Side-chain substitutions in a nanobody modelled against a bacterial N-acetyltransferase domain

The site poses a problem of mixed chemistry: a largely helical surface sets lysines and acidic residues close beside nonpolar side chains, so a binder must cover the greasy parts without burying an unpaired charge. The target is a bacterial N-acetyltransferase domain-containing protein, and the binder is a nanobody. All structures and binding changes described here are computed, and none is measured in the laboratory.

Target sequence: MKSSKLKSLSRISTRSVYSGVAEVSIYIKQTERNKGIGKLLMSELIDLSEKNGFWTLQAGIFPENISSLKLHIKFGFREVGRREKLGKMNDQWRDDLLLERRSKLFN

Starting nanobody sequence: EVQLVESGGGVVQPGGSLRLSCVASRIDFDDSVIAWYRQTPGNQRDWLATIIAEGGANYADSVKGRFTVSRDNAKNTVYLQMNSLRPEDTALYYCRDQIGGYWGQGTLVTVSS

Predicted complex (target, then binder):
Amino acid sequence: MKSSKLKSLSRISTRSVYSGVAEVSIYIKQTERNKGIGKLLMSELIDLSEKNGFWTLQAGIFPENISSLKLHIKFGFREVGRREKLGKMNDQWRDDLLLERRSKLFN
Amino acid sequence: EVQLVESGGGVVQPGGSLRLSCVASRIDFDDSVIAWYRQTPGNQRDWLATIIAEGGANYADSVKGRFTVSRDNAKNTVYLQMNSLRPEDTALYYCRDQIGGYWGQGTLVTVSS
């Protein structure tokens, strides 16, 4: 059976100056949406990131993915920028919204 | 200003039970994500359990089956029911608003003969 939800947390760089910066992704199967699972997954990712010393999280989200965007904004991500035609999916160019969250634990 | 106030800590014998309360103010409690953590001296705060407004909850393996998180939205309160307590459960217990990142002040639980 394929998983109905996925989450990941990956360093963005091997350079020590960026050792506390990670990229996150959350995937929830369409049939599992609107059940609050995204909030649990995001909470778990934030906890894991803080436990592992990550002071900044980044996420790349398609602008059309409104539910993911709302979830990230709810948890304190801010839109940093829009990267034009960064991705290509099904033979169509897609912009990427770069979002970023600064942890309050690492001041 | 968001405030979280924990209560219900105290001294209990091994095998005993306690129920902690976390009263939250100035947050959107009906769309909240509240978690419980504990901390022993010299260590990071350890995550224990999380509950979302929809009622879903997750638990750390160390407390699964012994601890239950619940909520009463009419009272803006989250509870942590702790059963089968052990000396290693002795800690300062915190609740946290996971969305805003705000912490309570903590309530002390001591499990001792």
């Amino acid at each position: 059976m394929k998983s109905s939800k996925l989450k990941s947390l990956s360093r963005i760089s091997t350079r020590s100056v960026y050792s506390g910066v990670a990229e996150v992704s959350i995937y929830i199967k369409q049939t599992e949406r609107n059940k609050g699972i995204g909030k649990l997954l995001m909470s778990e990712l934030i906890d894991l990131s803080e436990k592992n010393g990550f002071w900044t999280l980044q996420a790349g989200i398609f602008p059309e993915n409104i539910s993911s965007l709302k979830l990230h904004i709810k948890f304190g991500f801010r839109e940093v920028g829009r990267r034009e035609k960064l991705g290509k999916m099904n033979d169509q160019w897609r912009d990427d919204l770069l979002l970023e969250r600064r942890s309050k634990l690492f001041n | 200003e968001v405030q979280l106030v924990e209560s219900g800590g105290g001294v209990v014998q091994p095998g005993g039970s306690l129920r902690l309360s976390c009263v939250a103010s100035r947050i959107d409690f009906d769309d909240s994500v509240i978690a419980w953590y504990r901390q022993t001296p010299g260590n990071q705060r350890d995550w224990l359990a999380t509950i979302i407004a929809e009622g879903g909850a997750n638990y750390a393996d160390s407390v699964k089956g012994r601890f239950t998180v619940s909520r009463d939205n009419a009272k803006n309160t989250v509870y942590l029911q702790m059963n089968s307590l052990r000396p290693e459960d002795t800690a300062l217990y915190y609740c946290r608003d996971q969305i805003g990142g705000y912490w309570g002040q903590g309530t002390l639980v001591t499990v001792s003969s």

Residues are numbered sequentially along each chain, without an antibody numbering scheme. All substitutions are in the nanobody. Each trial is compared with the reference, the best design up to that point, which changes only when a variant improves on it.

Trial 1 introduces I52Y and I99F, for a large predicted loss. In the reference, I52 in CDR2 rests on target G36 and L40, and I99 in CDR3 on target K74 and F75. The variant has no reliable binding mode. Aromatic rings may be too bulky for one or both positions.

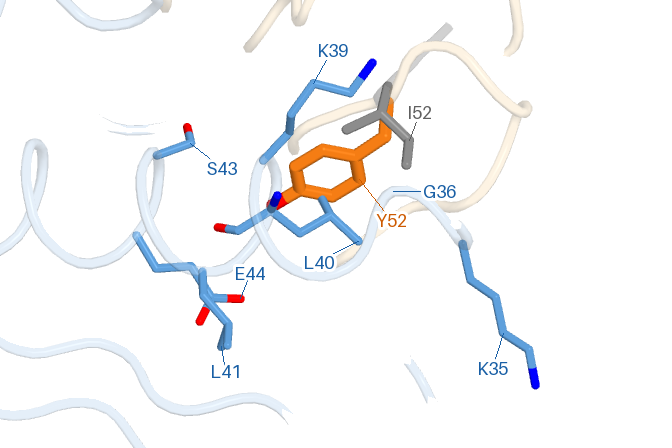
I52Y near target G36, K39 and L40, overlaid on the reference pose, with the old side chain gray, the new one orange and target residues blue. Dashes in these pictures mark polar contacts in a single prediction; some don't hold up in repeat predictions, and the text doesn't count them.

Trial 2, R96S with I99L, brings a large predicted loss. Serine cannot reproduce the salt bridge from R96 in CDR3 to target E50, and leucine moves the branch point of the side chain facing target K74 and F75. Either could explain why the complex cannot be modelled with confidence.

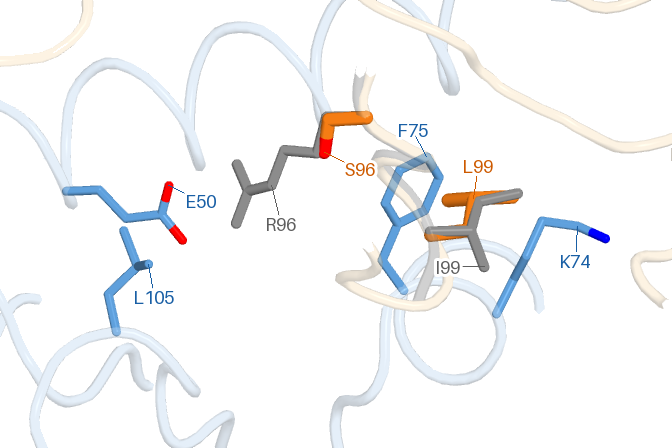
R96S and I99L overlaid on the reference pose, with target E50, K74 and F75.

In trial 3, A57I and G100Y give a predicted loss. Position 57 in CDR2 only grazes target L40 before and after, and position 100 in CDR3 keeps its backbone hydrogen bond to target K104. The contacts leave the loss unexplained.

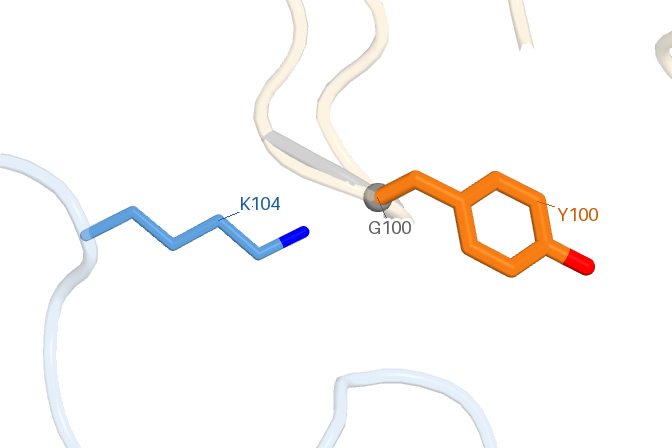
G100Y beside target K104.

Trial 4 pairs N58V with I99W, and a large predicted loss follows, with no dependable pose. N58 in CDR2 lies against target L40 and hydrogen bonds to target E44, a bond that a valine side chain cannot make. Tryptophan may also overfill the space beside target K74 and F75.

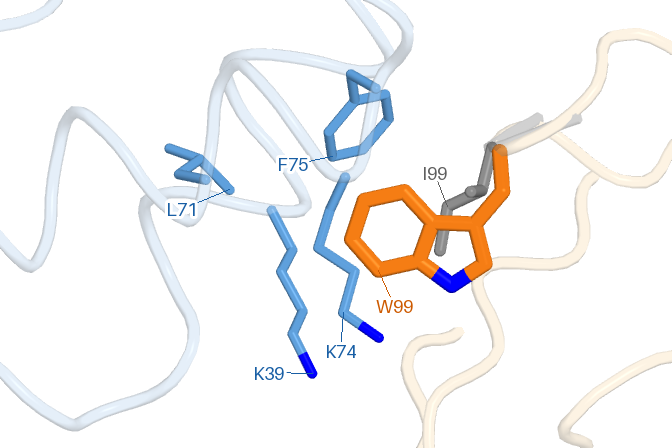
I99W with target K39, L71, K74 and F75.

Trial 5 makes N58S and I99V and yields a predicted gain. S58 keeps the hydrogen bond to target E44 but leaves L40, while V99 still meets target K74 and F75. D31 in CDR1 adds a backbone hydrogen bond to target K74. Smaller side chains may let the nanobody settle closer, although neither substitution can be credited alone. Both enter the reference.

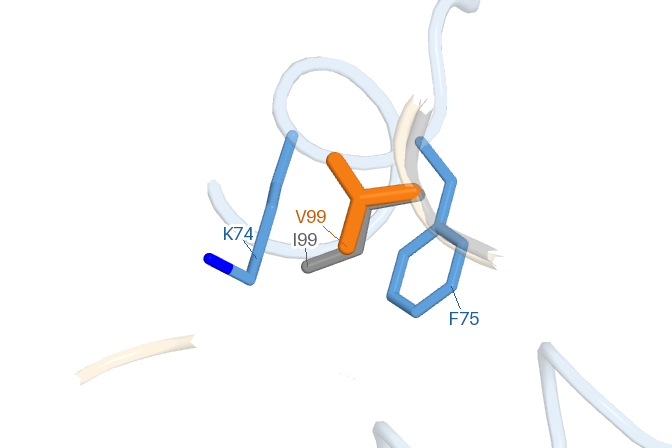
I99V against target K74 and F75.

For trial 6, V33D with E54Q, the result is a large predicted loss. V33 in CDR1 sits against target K39 and F75, and E54 in CDR2 forms a salt bridge with that same lysine. The variant, which cannot be placed reliably, probably suffers from putting a carboxylate in a nonpolar contact, from neutralizing the lysine's partner, or from both.

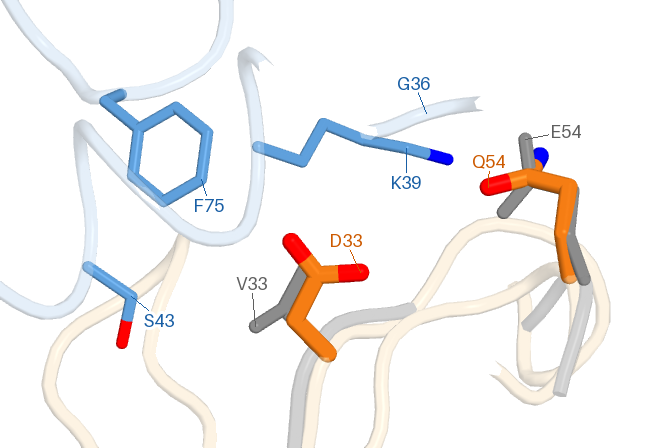
V33D and E54Q overlaid on the reference pose, with target G36, K39 and F75.

Trial 7 combines G56I and G101R for a predicted gain. G56 in CDR2 merely brushes target L40, whereas I56 reaches target K35 and I37. G101 in CDR3 has no lasting contact, whereas the arginine forms salt bridges with target D47 and E50, despite lying near the target's own R101. Nanobody I52 and S58 pick up contacts with target K39 and L40, respectively. The added packing and charge pairing appear to outweigh the disappearance of two links, from R96 to target E50 and from G100 to target K104. Both substitutions are carried forward.

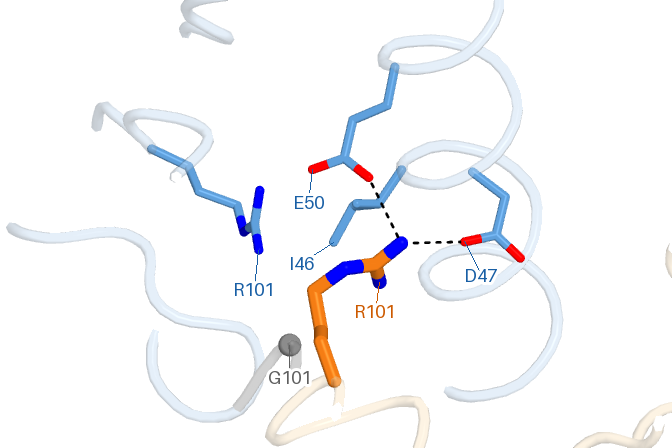
G101R with target I46, D47, E50 and R101.

Trial 8 tests D31W and Q98H and returns a large predicted loss. In the reference, D31 pairs with target K39 and K74, and Q98 in CDR3 hydrogen bonds to target S43 and D47. No credible pose emerges. Tryptophan removes the charge that suits the lysines, and histidine may not reproduce the reach of glutamine.

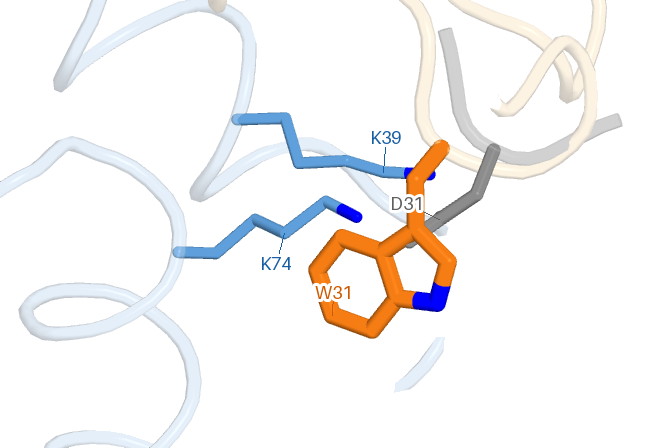
D31W near target K39 and K74.

With D31Y and I56V, trial 9 shows a large predicted loss and no trustworthy complex. Tyrosine gives up the salt bridges to target K39 and K74, and valine offers less surface to target K35 and I37. Together with trial 8, this suggests that position 31 needs its acid, though neither trial isolates it.

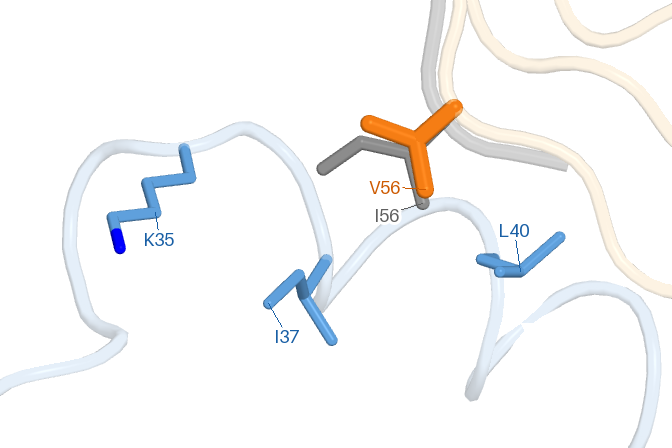
I56V overlaid on the reference pose, with target K35, I37 and L40.

In trial 10, V33I and I52T produce a large predicted loss. I33 touches target F75 as well as K39, and I56 adds target G36, while T52 keeps target G36 and L40 but loses K39. Such modest changes do not readily account for the size of the loss. A hydroxyl in the nonpolar contact at 52, or crowding at 33, may contribute.

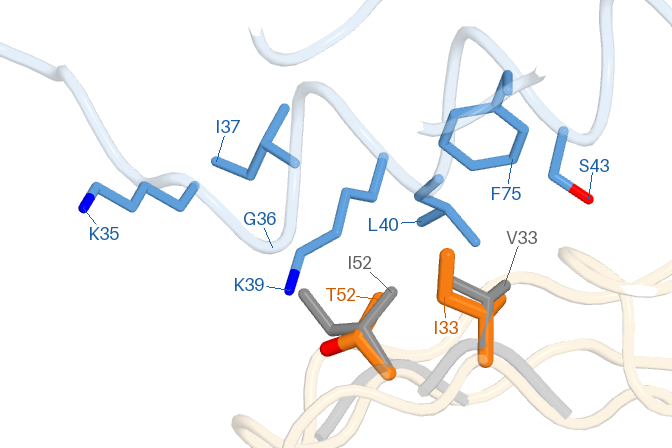
I52T and V33I among target G36, K39, L40 and F75.

Trial 11 introduces I52V and A53P, giving a predicted gain. V52 retains the contacts of isoleucine with target G36, K39 and L40. A53 has no persistent contact, but P53 leans on target K39, and neighboring E54 now lies along target K35, G36 and K39. I56 leaves target K35, and S58 loses its bond to target E44. The smaller valine and rigid proline may together shape CDR2 to fit this surface more closely. The pair joins the reference.

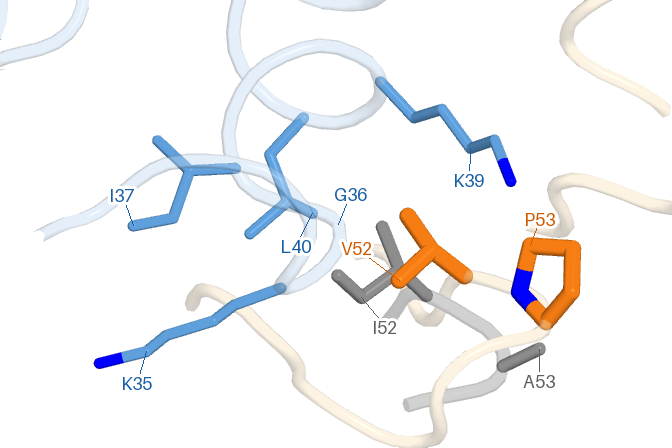
I52V and A53P beside target G36, K39 and L40.

Trial 12, I56D with R101Y, leads to a predicted loss. In the reference, I56 covers target G36, I37 and L40, and nanobody R101 lies on target I46 while pairing with D47 and E50. The variant adopts a different pose, with D56 paired to target K74 and Y101 meeting target E64 and D95. Removing a nonpolar contact and a positive charge together probably undermines the original arrangement.

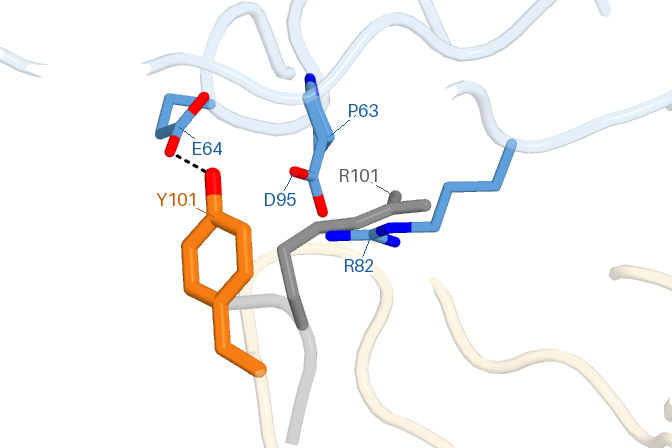
R101Y near target E64 and D95, with the previous binder overlaid on the new pose.

A large predicted loss accompanies P53K and A57L in trial 13, and the placement of the nanobody becomes uncertain. Lysine removes the proline's backbone constraint and brings a positive charge toward target K39, which may repel it. A57 has only a glancing contact with target L40, so the part played by leucine is unclear.

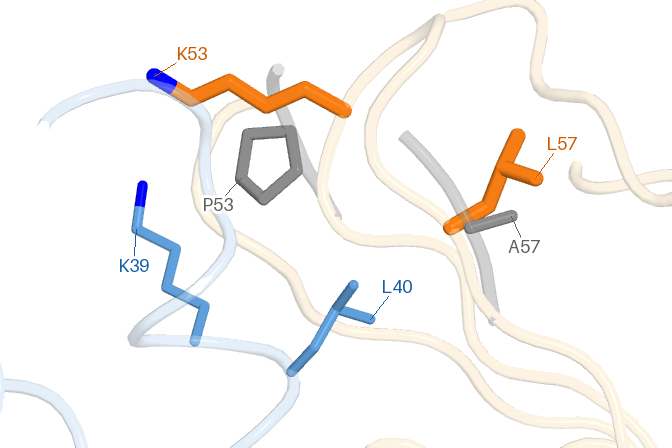
P53K and A57L overlaid on the reference pose, with target K39 and L40.

Trial 14 makes V52N and I56L, at a large predicted loss and without a convincing pose. V52 and I56 share target G36 and L40. Asparagine brings a polar amide to this nonpolar patch, echoing the threonine of trial 10, and leucine may fit it differently from isoleucine.

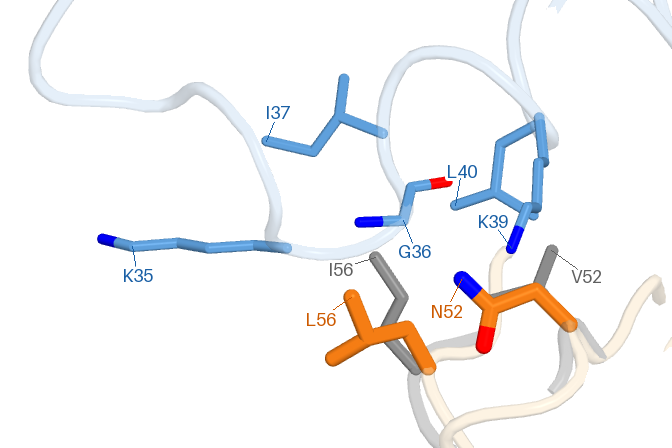
V52N and I56L overlaid on the reference pose, with target G36, I37 and L40.

In trial 15, V52I and Q98Y result in a predicted loss. The nanobody shifts, taking position 52 from target G36, K39 and L40 to K70, I73 and K74. Y98 abandons the hydrogen bonds to target S43 and D47 for a site around L69, E79, R82 and L97. Earlier references accommodate I52, so tyrosine is the likelier cause, although isoleucine beside P53 is not tested alone.

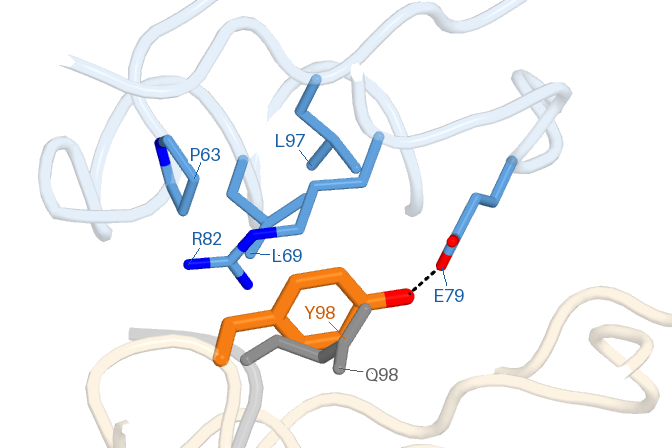
Q98Y near target L69, E79, R82 and L97, with the previous binder overlaid on the new pose.

Trial 16 joins E54D to V99R and incurs a large predicted loss. The pose changes: D54 holds no stable contact, and R99 meets target I66 instead of K74 and F75. Aspartate may be too short to both lie along target K39 and pair with it, while arginine in the original pose would bring bulk and like charge toward target K74.

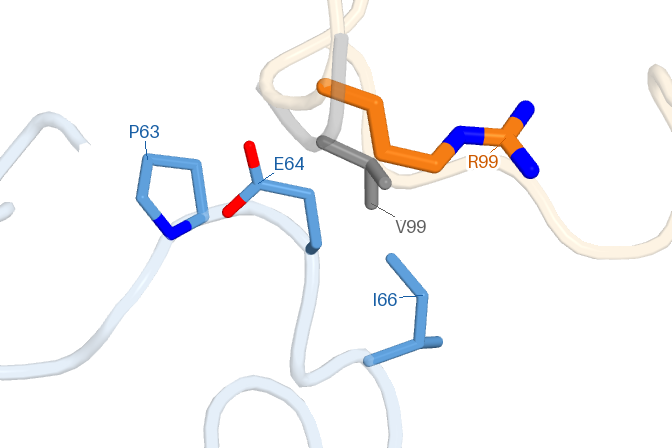
V99R near target I66, with the previous binder overlaid on the new pose.

V52D and R101G, in trial 17, cause a large predicted loss, leaving no well-defined complex. Aspartate puts a charge where valine covers target G36 and L40, and glycine removes the salt bridges to target D47 and E50. Earlier references hold their pose with G101, which points tentatively to the aspartate.

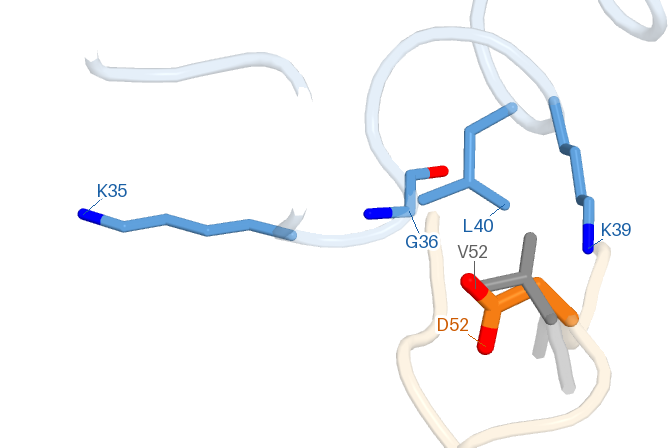
V52D with target G36, K39 and L40.

Trial 18 combines V33I and E54T, and the predicted loss is large. Isoleucine enlarges the side chain against target K39 and F75, while threonine lacks the length and charge that E54 presents to K39. No reliable pose remains to distinguish these effects.

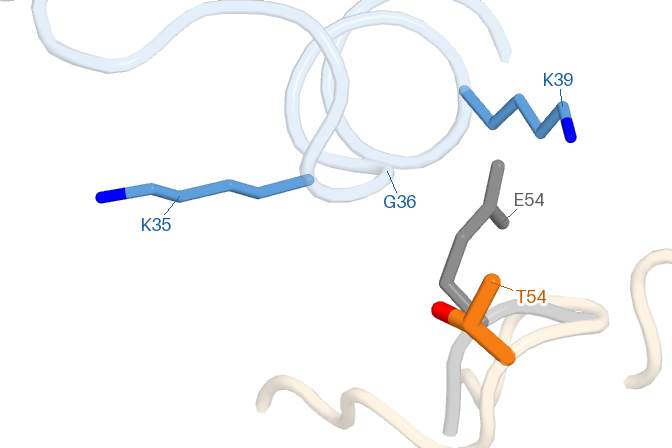
E54T overlaid on the reference pose, with target K35, G36 and K39.

Trial 19 makes I56N and V99I, with a large predicted loss. N56 only skims target G36, I37 and L40, where isoleucine sits firmly, and I99 keeps the contacts of valine with target K74 and F75. S58 regains its bond to target E44, but P53 leaves target K39, R96 loses target E50, and nanobody R101 leaves target I46. Weaker packing at 56 plausibly loosens the interface, though the extra bulk at 99 may contribute.

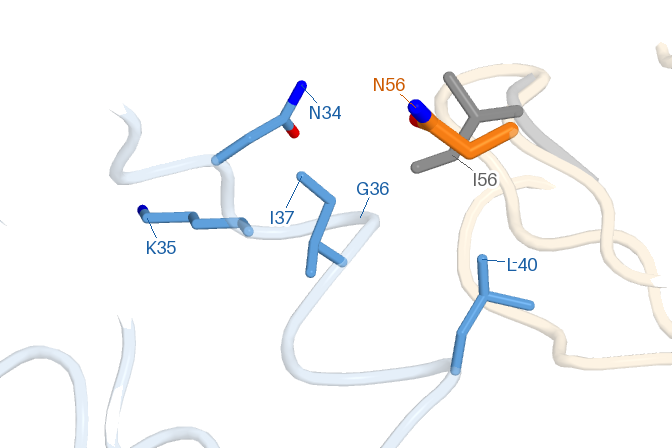
I56N near target N34, G36, I37 and L40.

The best design overall is the variant from trial 11, carrying I52V, A53P, G56I, N58S, I99V and G101R. It shows a large predicted gain over the starting nanobody, and its interface is modelled with confidence.

Final nanobody sequence: EVQLVESGGGVVQPGGSLRLSCVASRIDFDDSVIAWYRQTPGNQRDWLATIVPEGIASYADSVKGRFTVSRDNAKNTVYLQMNSLRPEDTALYYCRDQVGRYWGQGTLVTVSS

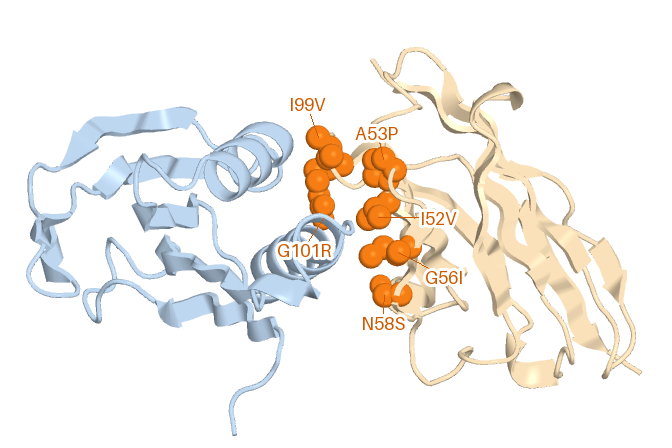
The final complex, with the target pale blue, the nanobody pale orange and the side chains that differ from the start as orange spheres.

Because the substitutions come in pairs, preferences at single positions remain inferences. The predictions favor compact nonpolar side chains on two parts of the target: V52, P53 and I56 over G36, I37, K39 and L40, supported by T50 and a small S58, and V33 and V99 against F75 and the adjacent lysines. Around these contacts they favor complementary charges, with D31 facing target K74, E54 facing target K39, and nanobody R96 and R101 facing target D47 and E50. Nanobody Q98 supplies hydrogen bonds to target S43 and D47, and framework Y37 another to D47. The predictions argue against polar side chains at 52 and 56, anything larger than valine at 33 or 99, aromatic rings at 31, 52 or 98, a positive charge at 53, and shortening or neutralizing the glutamate at 54.